The target was an EexN family lipoprotein from Sphingomonadaceae.

Target sequence: MRACLPLTAVALALATGACTSEPRGKDHFERHPDELAAVLKACADGTHNVPQECANAADVDILRKARGSLGQ

Starting nanobody, numbered sequentially rather than by an antibody scheme: EVQLVESGGRLVRTGGSLRLSCAASGFTSSTKMVGWFRQAPGKEREVVAAIFTRNGTTWHADFVKGRFTISRDNAKNTVYLQMNSLKPEDTAVYYCAAAVGESYTNTDVTFYWGQGTQVTVSS

A model of the two together, with the target as the first chain:
Amino acid sequence: MRACLPLTAVALALATGACTSEPRGKDHFERHPDELAAVLKACADGTHNVPQECANAADVDILRKARGSLGQ
Amino acid sequence: EVQLVESGGRLVRTGGSLRLSCAASGFTSSTKMVGWFRQAPGKEREVVAAIFTRNGTTWHADFVKGRFTISRDNAKNTVYLQMNSLKPEDTAVYYCAAAVGESYTNTDVTFYWGQGTQVTVSS
């Protein structure tokens, strides 16, 4: 029955969103390859509970691989 | 397989605008990124902008500084690069590329490249 969050639950989540730190963005991971590697590993292990960081890190990893394929 | 055909490259003057198109076929749920790359004479190929298909977010290289905007028309499987305030330094062959991989890992991506379209910016 609750496959989707009710509007009131979403509204409460939005109200508390100001109390949480922003997920690290793609630019951050590009500047911090050590953090990129750590997040990629944690996301692969299922231990990183910040899905937006997992998405951002995966995207940066694809960009890095694109650079590594230059000349081919 | 994924096939990419770029179009729209031409000679323009400094300060001008140009829109590049990348017509794509063969996209599947395994396509993770579509982006624009460029290679100027005597330089290595560099990433200009990308769209990530998982969430539709975009990325732009610092050297385009909001002058270029990547976009996608999902209905047409076409990716665009709107290029404004063009400079002679933007002269290059522009390539469209797609990264295709398994749904769980980006380490297994294969890159598919178009043939490129020449953009020349005169002073």

Nothing was measured in the laboratory; all structures and effects on binding were computed.

## Round 1: p.Asn106Gly

The binder's Asn106, in CDR3, rested against target Asp61 and formed a backbone hydrogen bond with target Lys65. With p.Asn106Gly, predicted binding was essentially unchanged, and the starting design was kept. Glycine made no lasting contact with the target, which suggested that the asparagine's contacts had contributed little.

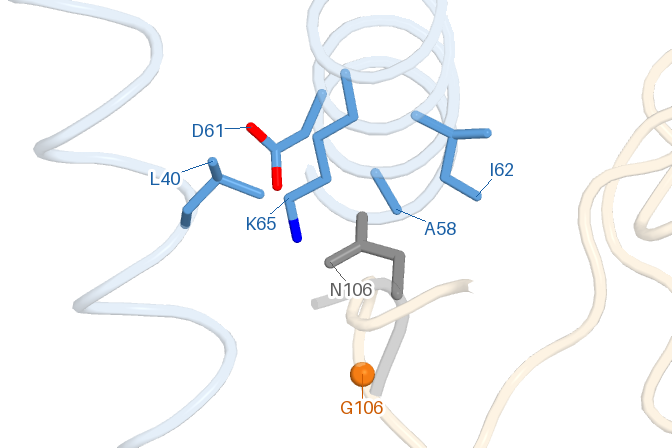
The edit p.Asn106Gly near target Asp61 and Lys65, with the old residue in gray, the new one in orange and target residues in blue. Throughout, dashed lines are the polar contacts of just the one model drawn; some don't hold up in repeat predictions, and the text doesn't count them.

## Round 2: p.Phe52Arg

The edit p.Phe52Arg replaced a CDR2 ring that lay against target Lys26, Asp59 and Leu63. The variant was predicted to bind more weakly and was set aside. It could not be placed reliably on the target. Arginine might have paired with Asp59, but its long, charged side chain probably suited Lys26 and Leu63 poorly.

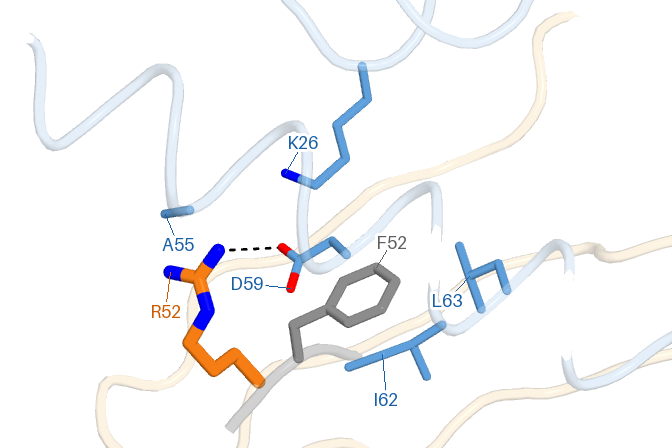
The edit p.Phe52Arg beside target Lys26, Asp59 and Leu63.

## Round 3: p.Asn106Asp

In p.Asn106Asp, a negative charge was placed at the CDR3 position that touched target Asp61 and Lys65. The variant was expected to bind about as well as the starting design, which stayed in place. Aspartate only grazed target Ile62, so the original contacts again appeared dispensable.

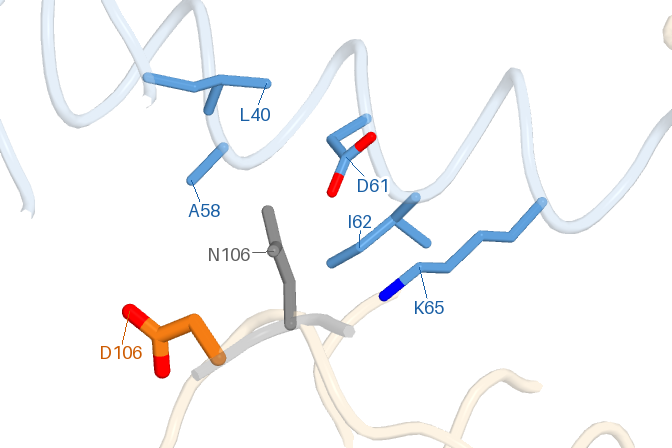
The edit p.Asn106Asp with target Asp61, Ile62 and Lys65.

## Round 4: p.Phe52Met

With p.Phe52Met, a flexible nonpolar chain took the place of the ring contacting target Lys26, Asp59 and Leu63. The result was expected to be a weaker binder and was dropped. No dependable model of its contacts emerged, but hydrophobic character alone seemed insufficient at this position.

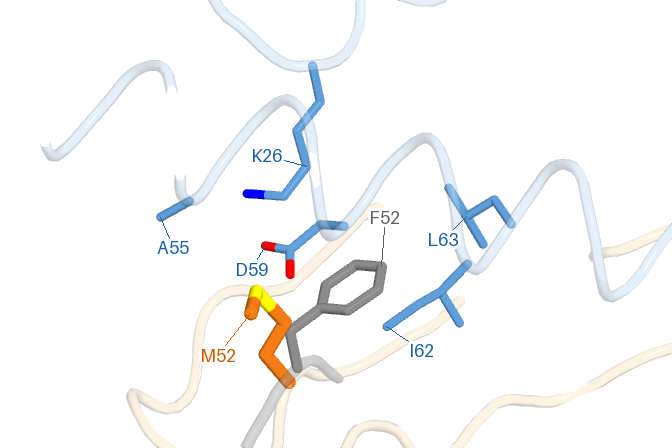
The p.Phe52Met variant overlaid on the earlier design, near target Lys26, Asp59 and Leu63.

## Round 5: p.Thr107Gly

Thr107 of CDR3 formed a backbone hydrogen bond with target Lys65, and p.Thr107Gly removed its side chain. Predicted binding stayed about level, so the edit was not retained. Glycine kept only a faint contact with Lys65, implying that the interface did not depend heavily on this threonine.

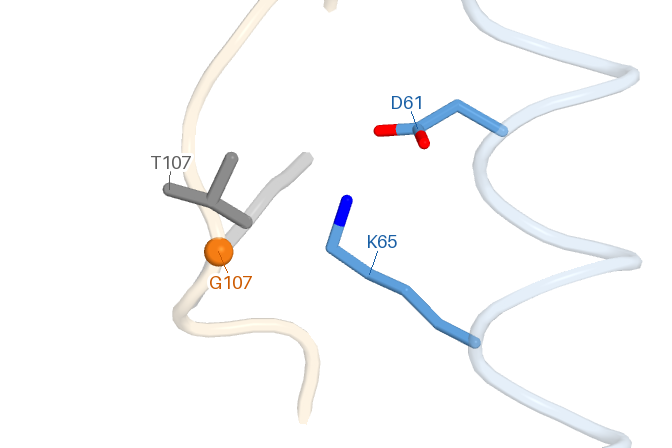
The edit p.Thr107Gly next to target Asp61 and Lys65.

## Round 6: p.Phe52Asn

The edit p.Phe52Asn put a small polar amide where the CDR2 ring had met target Lys26, Asp59 and Leu63. This variant was predicted to bind more tightly and became the best design so far.

Asn52 sat against target Asp59 and hydrogen-bonded to it, while the binder's Met33, in CDR1, gained contacts with target Asp59 and Leu63. A short hydrogen-bond donor was probably a better partner for the carboxylate than a nonpolar ring, and its smaller size may have let Met33 move closer.

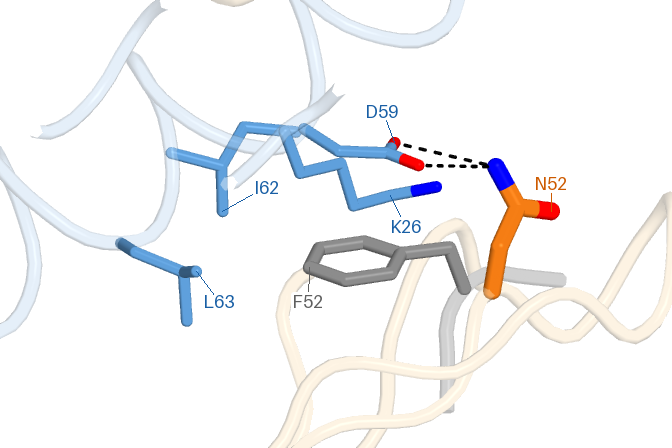
The edit p.Phe52Asn among target Lys26, Asp59, Ile62 and Leu63.

## Round 7: p.Phe111Gln

In the design now carrying Asn52, Phe111 of CDR3 covered Ile62, Lys65 and Ala66 on a target helix. After p.Phe111Gln, the nanobody was predicted to bind much more weakly, and the edit was discarded. Its position on the target was uncertain. A likely cause was the cost of pressing a polar amide against the nonpolar surface of Ile62 and Ala66.

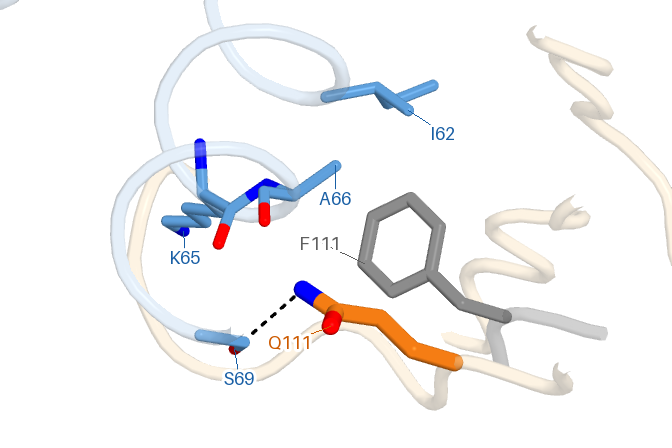
The edit p.Phe111Gln facing target Ile62, Lys65, Ala66 and Ser69.

## Round 8: p.Asn55Asp

Asn55 of CDR2 only brushed target Ala55, and p.Asn55Asp gave it a charge without much altering its shape. The prediction showed no real change in binding, so asparagine stayed. Aspartate had no persistent target contact, and the binder's Asn106 lost its contact with target Ala58. Position 55 probably lay at the rim, where either small polar residue could face water.

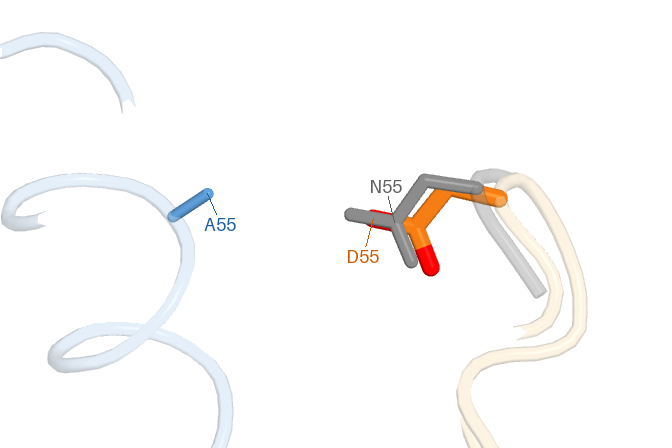
The edit p.Asn55Asp near target Ala55.

## Round 9: p.Trp59Pro

Trp59 of CDR2 spread across target Lys26, Glu30 and Leu63 and, in this design, hydrogen-bonded to target Asp27. The p.Trp59Pro variant was expected to be a far weaker binder and was rejected. No trustworthy complex was obtained. Proline lacks both the broad surface and the hydrogen-bond donor of tryptophan, and it may also have distorted the binder's strand.

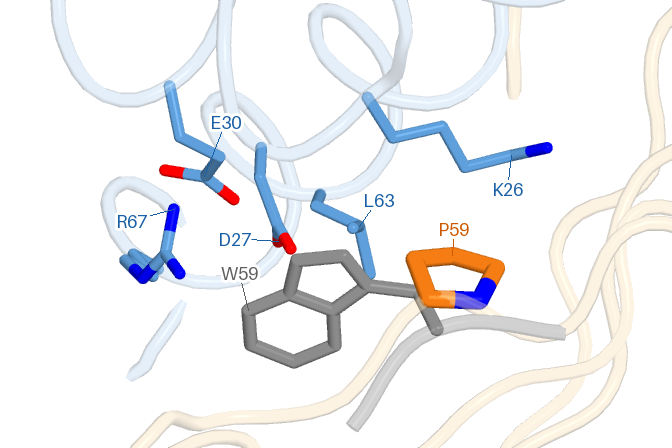
The p.Trp59Pro variant superimposed on the earlier design, with target Lys26, Asp27, Glu30 and Leu63.

## Round 10: p.Asn55Phe

The edit p.Asn55Phe introduced an aromatic ring where the binder had lightly touched target Ala55. The nanobody was predicted to bind more weakly, and Asn55 was kept.

The ring settled against Ala55, and the binder's framework Phe37 reached target Leu70. However, binder Lys32 lost contact with target Ile62, as did binder Asn106 with target Ala58. The added bulk may have gained local contact at the expense of the wider fit.

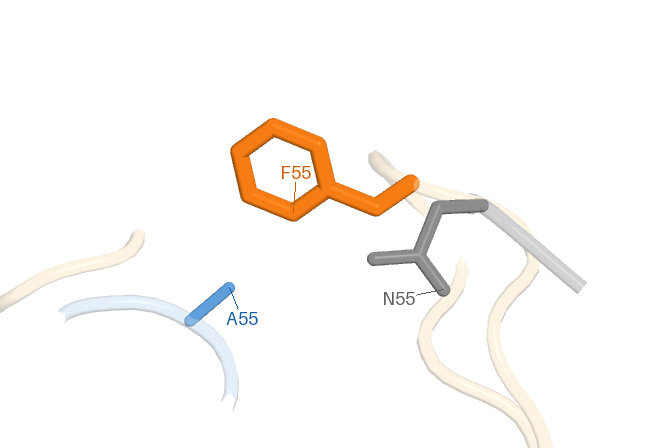
The edit p.Asn55Phe beside target Ala55.

## Round 11: p.Phe111Leu

In p.Phe111Leu, a smaller aliphatic side chain replaced the CDR3 ring lying over target Ile62, Lys65 and Ala66. The variant was expected to be a stronger binder, and Leu111 joined Asn52 in the best design so far.

Leucine itself rested only on Ala66. Elsewhere, binder Phe37 gained contact with target Leu70 and binder Trp59 with target Arg67, while binder Met33 parted from target Leu63 and binder Asn106 from target Ala58. Unlike glutamine, leucine kept the site nonpolar, and its smaller bulk may have let the helix sit more comfortably.

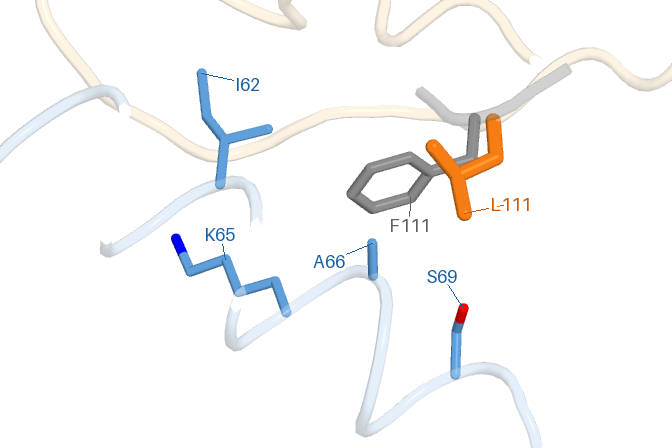
The edit p.Phe111Leu with target Ile62, Lys65, Ala66 and Ser69.

## Round 12: p.Val109Gln

Val109 of CDR3 leaned on target Ile62. With p.Val109Gln, the nanobody was predicted to bind far more weakly than the best design so far, so valine remained. The new contacts could not be assigned with confidence. A longer, polar side chain was presumably a poor substitute for a compact hydrophobic one against isoleucine.

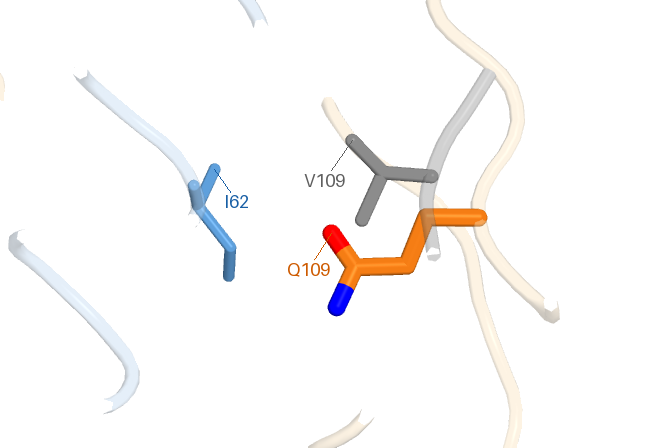
The p.Val109Gln variant overlaid on the earlier design, next to target Ile62.

## Round 13: p.Asn52His

The edit p.Asn52His exchanged the CDR2 amide that hydrogen-bonded to target Asp59 for an imidazole ring. The product was expected to be a much weaker binder and was not carried forward. Its binding arrangement was unresolved. Histidine can also donate a hydrogen bond, so the loss suggested that the donor's size and geometry mattered.

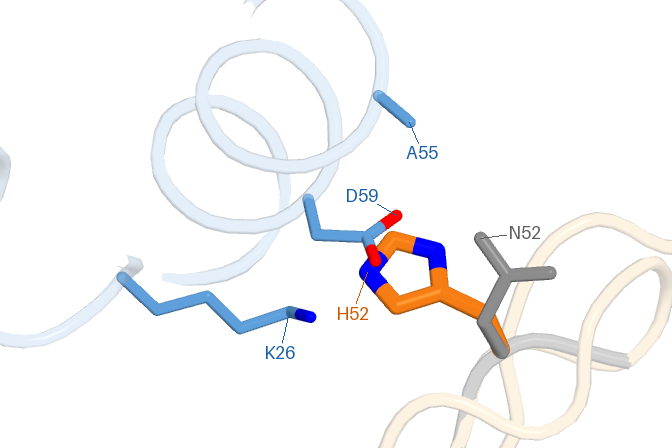
The p.Asn52His variant superimposed on the earlier design, near target Lys26, Ala55 and Asp59.

## Round 14: p.Asn55Leu

With p.Asn55Leu, a branched nonpolar residue replaced the CDR2 asparagine that skimmed target Ala55. The variant was predicted to bind more weakly and was set aside.

Leucine still hardly reached Ala55. The binder's Thr57 switched its hydrogen bond from target Lys26 to Asp59, and binder Met33 regained target Leu63, while binder Phe37 and Thr107 lost contact with target Ala66 and Ala58, respectively. As with phenylalanine, a larger hydrophobic residue here seemed to disturb the surrounding interface.

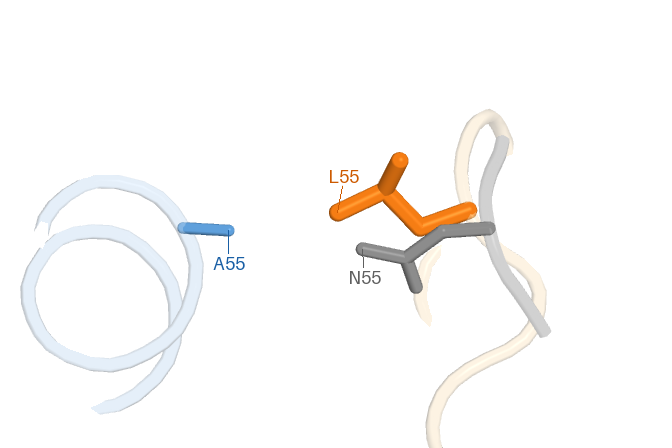
The edit p.Asn55Leu next to target Ala55.

## Round 15: p.Thr107Pro

By this stage, binder Thr107 touched target Ala58, Asp61 and Ile62 and hydrogen-bonded to target Asp61 and Lys65. The edit p.Thr107Pro left predicted binding much as it was, and threonine was retained. Proline kept only the backbone hydrogen bond to Lys65, while the binder's framework Arg45 gained one with target Gln72. Together with the glycine result, this suggested that a well-connected residue could still be replaceable.

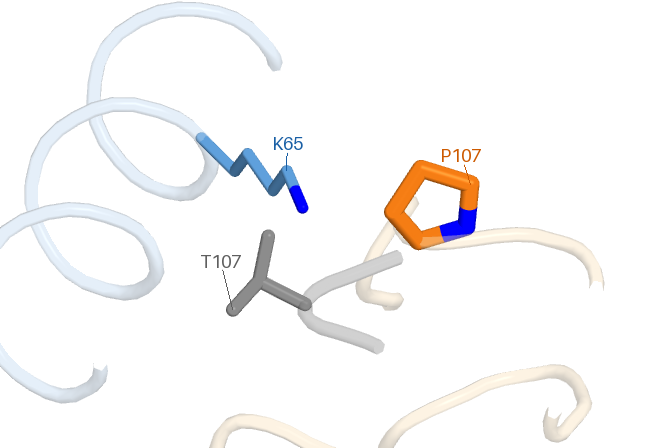
The edit p.Thr107Pro near target Lys65, with the earlier binder overlaid on the variant.

## Round 16: p.Ala50Ser

Ala50 of CDR2 made marginal contact with target Leu63, and p.Ala50Ser added a hydroxyl group to it. The nanobody was predicted to bind much more weakly, so alanine stayed. Serine pressed against Leu63, the binder shifted on the target, and its Trp59 lost contact with target Arg67. There was probably little room for a polar group beside this leucine.

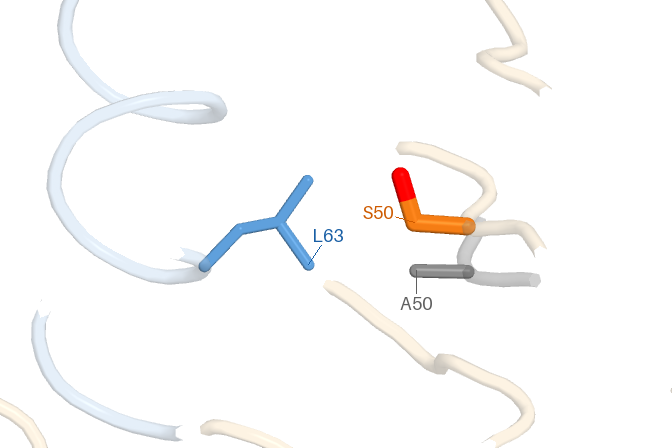
The edit p.Ala50Ser beside target Leu63.

## Round 17: p.Trp59Tyr

The binder's Trp59 now lay against target Lys26, Glu30, Leu63 and Arg67, with a hydrogen bond to Glu30. The p.Trp59Tyr variant was expected to be a weaker binder and was dropped.

Tyrosine touched target Lys26, Asp27, Glu30 and Leu63 but lacked the hydrogen bond and the reach to Arg67. Binder Met33 and Ala50 gained contact with target Leu63, and binder Trp113 with target Ala66, whereas binder Lys32, Phe37 and Val47 lost target Ile62, Leu70 and Arg67, respectively. A smaller aromatic ring apparently did only part of the indole's work.

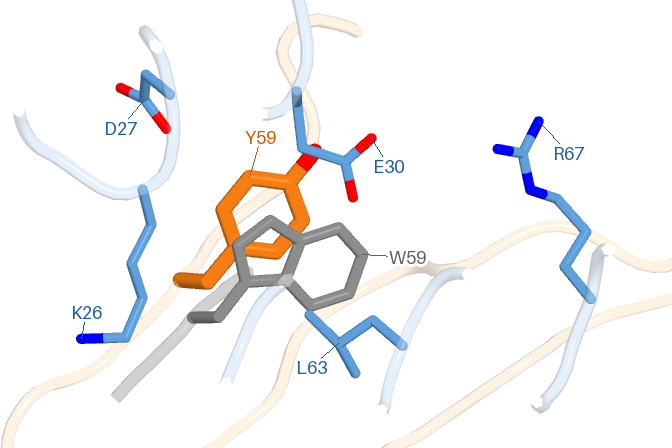
The edit p.Trp59Tyr among target Lys26, Asp27, Glu30, Leu63 and Arg67.

## Round 18: p.Asn52Lys

The edit p.Asn52Lys placed a positive charge where the binder's asparagine had hydrogen-bonded to target Asp59. It yielded a variant predicted to bind far more weakly, and Asn52 was kept. No reliable bound structure was found. Like arginine, lysine may have been too long to engage Asp59 well, and nearby target Lys26 may have repelled it.

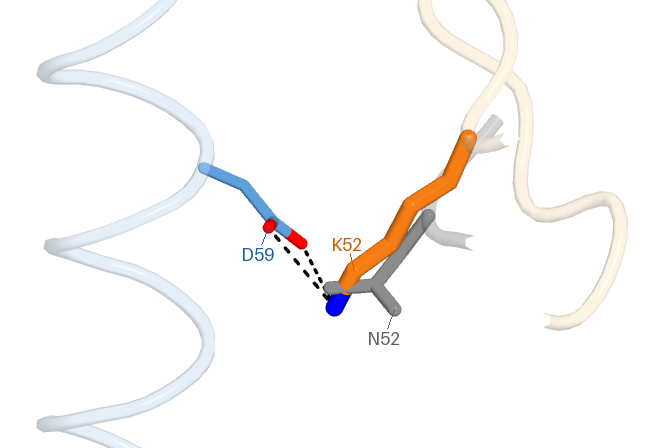
The edit p.Asn52Lys near target Asp59.

## Round 19: p.Ala99Leu

Ala99 of CDR3 scarcely reached target Ile62, and p.Ala99Leu extended its nonpolar side chain. The variant was predicted to bind much more tightly and became the best design so far.

Leu99 fitted against target Ile62 and Ala66. Binder Met33 regained target Leu63, binder Val109 reached target Ala66, and binder Arg45 traded its contact with target Leu70 for a backbone hydrogen bond with target Gln72. Binder Phe37 no longer touched Ala66. Leucine probably filled a gap that alanine had left over the helix's hydrophobic face.

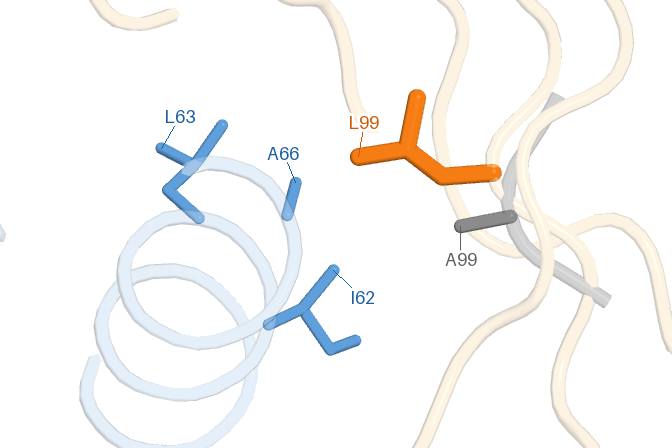
The edit p.Ala99Leu with target Ile62, Leu63 and Ala66.

## What the predictions favored

The best design overall carried p.Phe52Asn/p.Ala99Leu/p.Phe111Leu and was expected to be a far stronger binder than the starting nanobody.

Final sequence: EVQLVESGGRLVRTGGSLRLSCAASGFTSSTKMVGWFRQAPGKEREVVAAINTRNGTTWHADFVKGRFTISRDNAKNTVYLQMNSLKPEDTAVYYCAALVGESYTNTDVTLYWGQGTQVTVSS

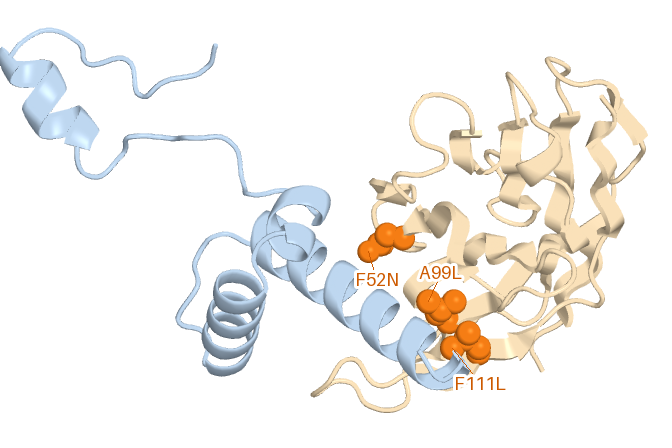
The final complex, with the target in pale blue, the binder in pale orange and the side chains of p.Phe52Asn/p.Ala99Leu/p.Phe111Leu as orange spheres.

The predictions favored well-fitted nonpolar side chains over the target's helical strip of Ile62, Leu63, Ala66 and Leu70. In the confidently modelled final interface, the binder's Leu99, Val109 and Leu111 supplied these, supported by Met33, Phe37 and Trp113. Fit seemed to matter more than bulk, since position 99 benefited from a larger residue and position 111 from a smaller one.

Beside that strip, they favored a short, neutral amide at binder position 52 to pair with target Asp59, and tryptophan at binder position 59 to span target Lys26, Glu30, Leu63 and Arg67. Salt bridges joined binder Asp108 to target Lys65 and the binder's own Lys65 to target Asp27, although no edit tested their value.

On the binder, the predictions argued against polar replacements at positions 50, 109 and 111, long or bulky residues at 52, large hydrophobic residues at 55, and loss of the indole at 59. Positions 106 and 107 tolerated every replacement tried, a reminder that a contact in a model need not add much to predicted affinity.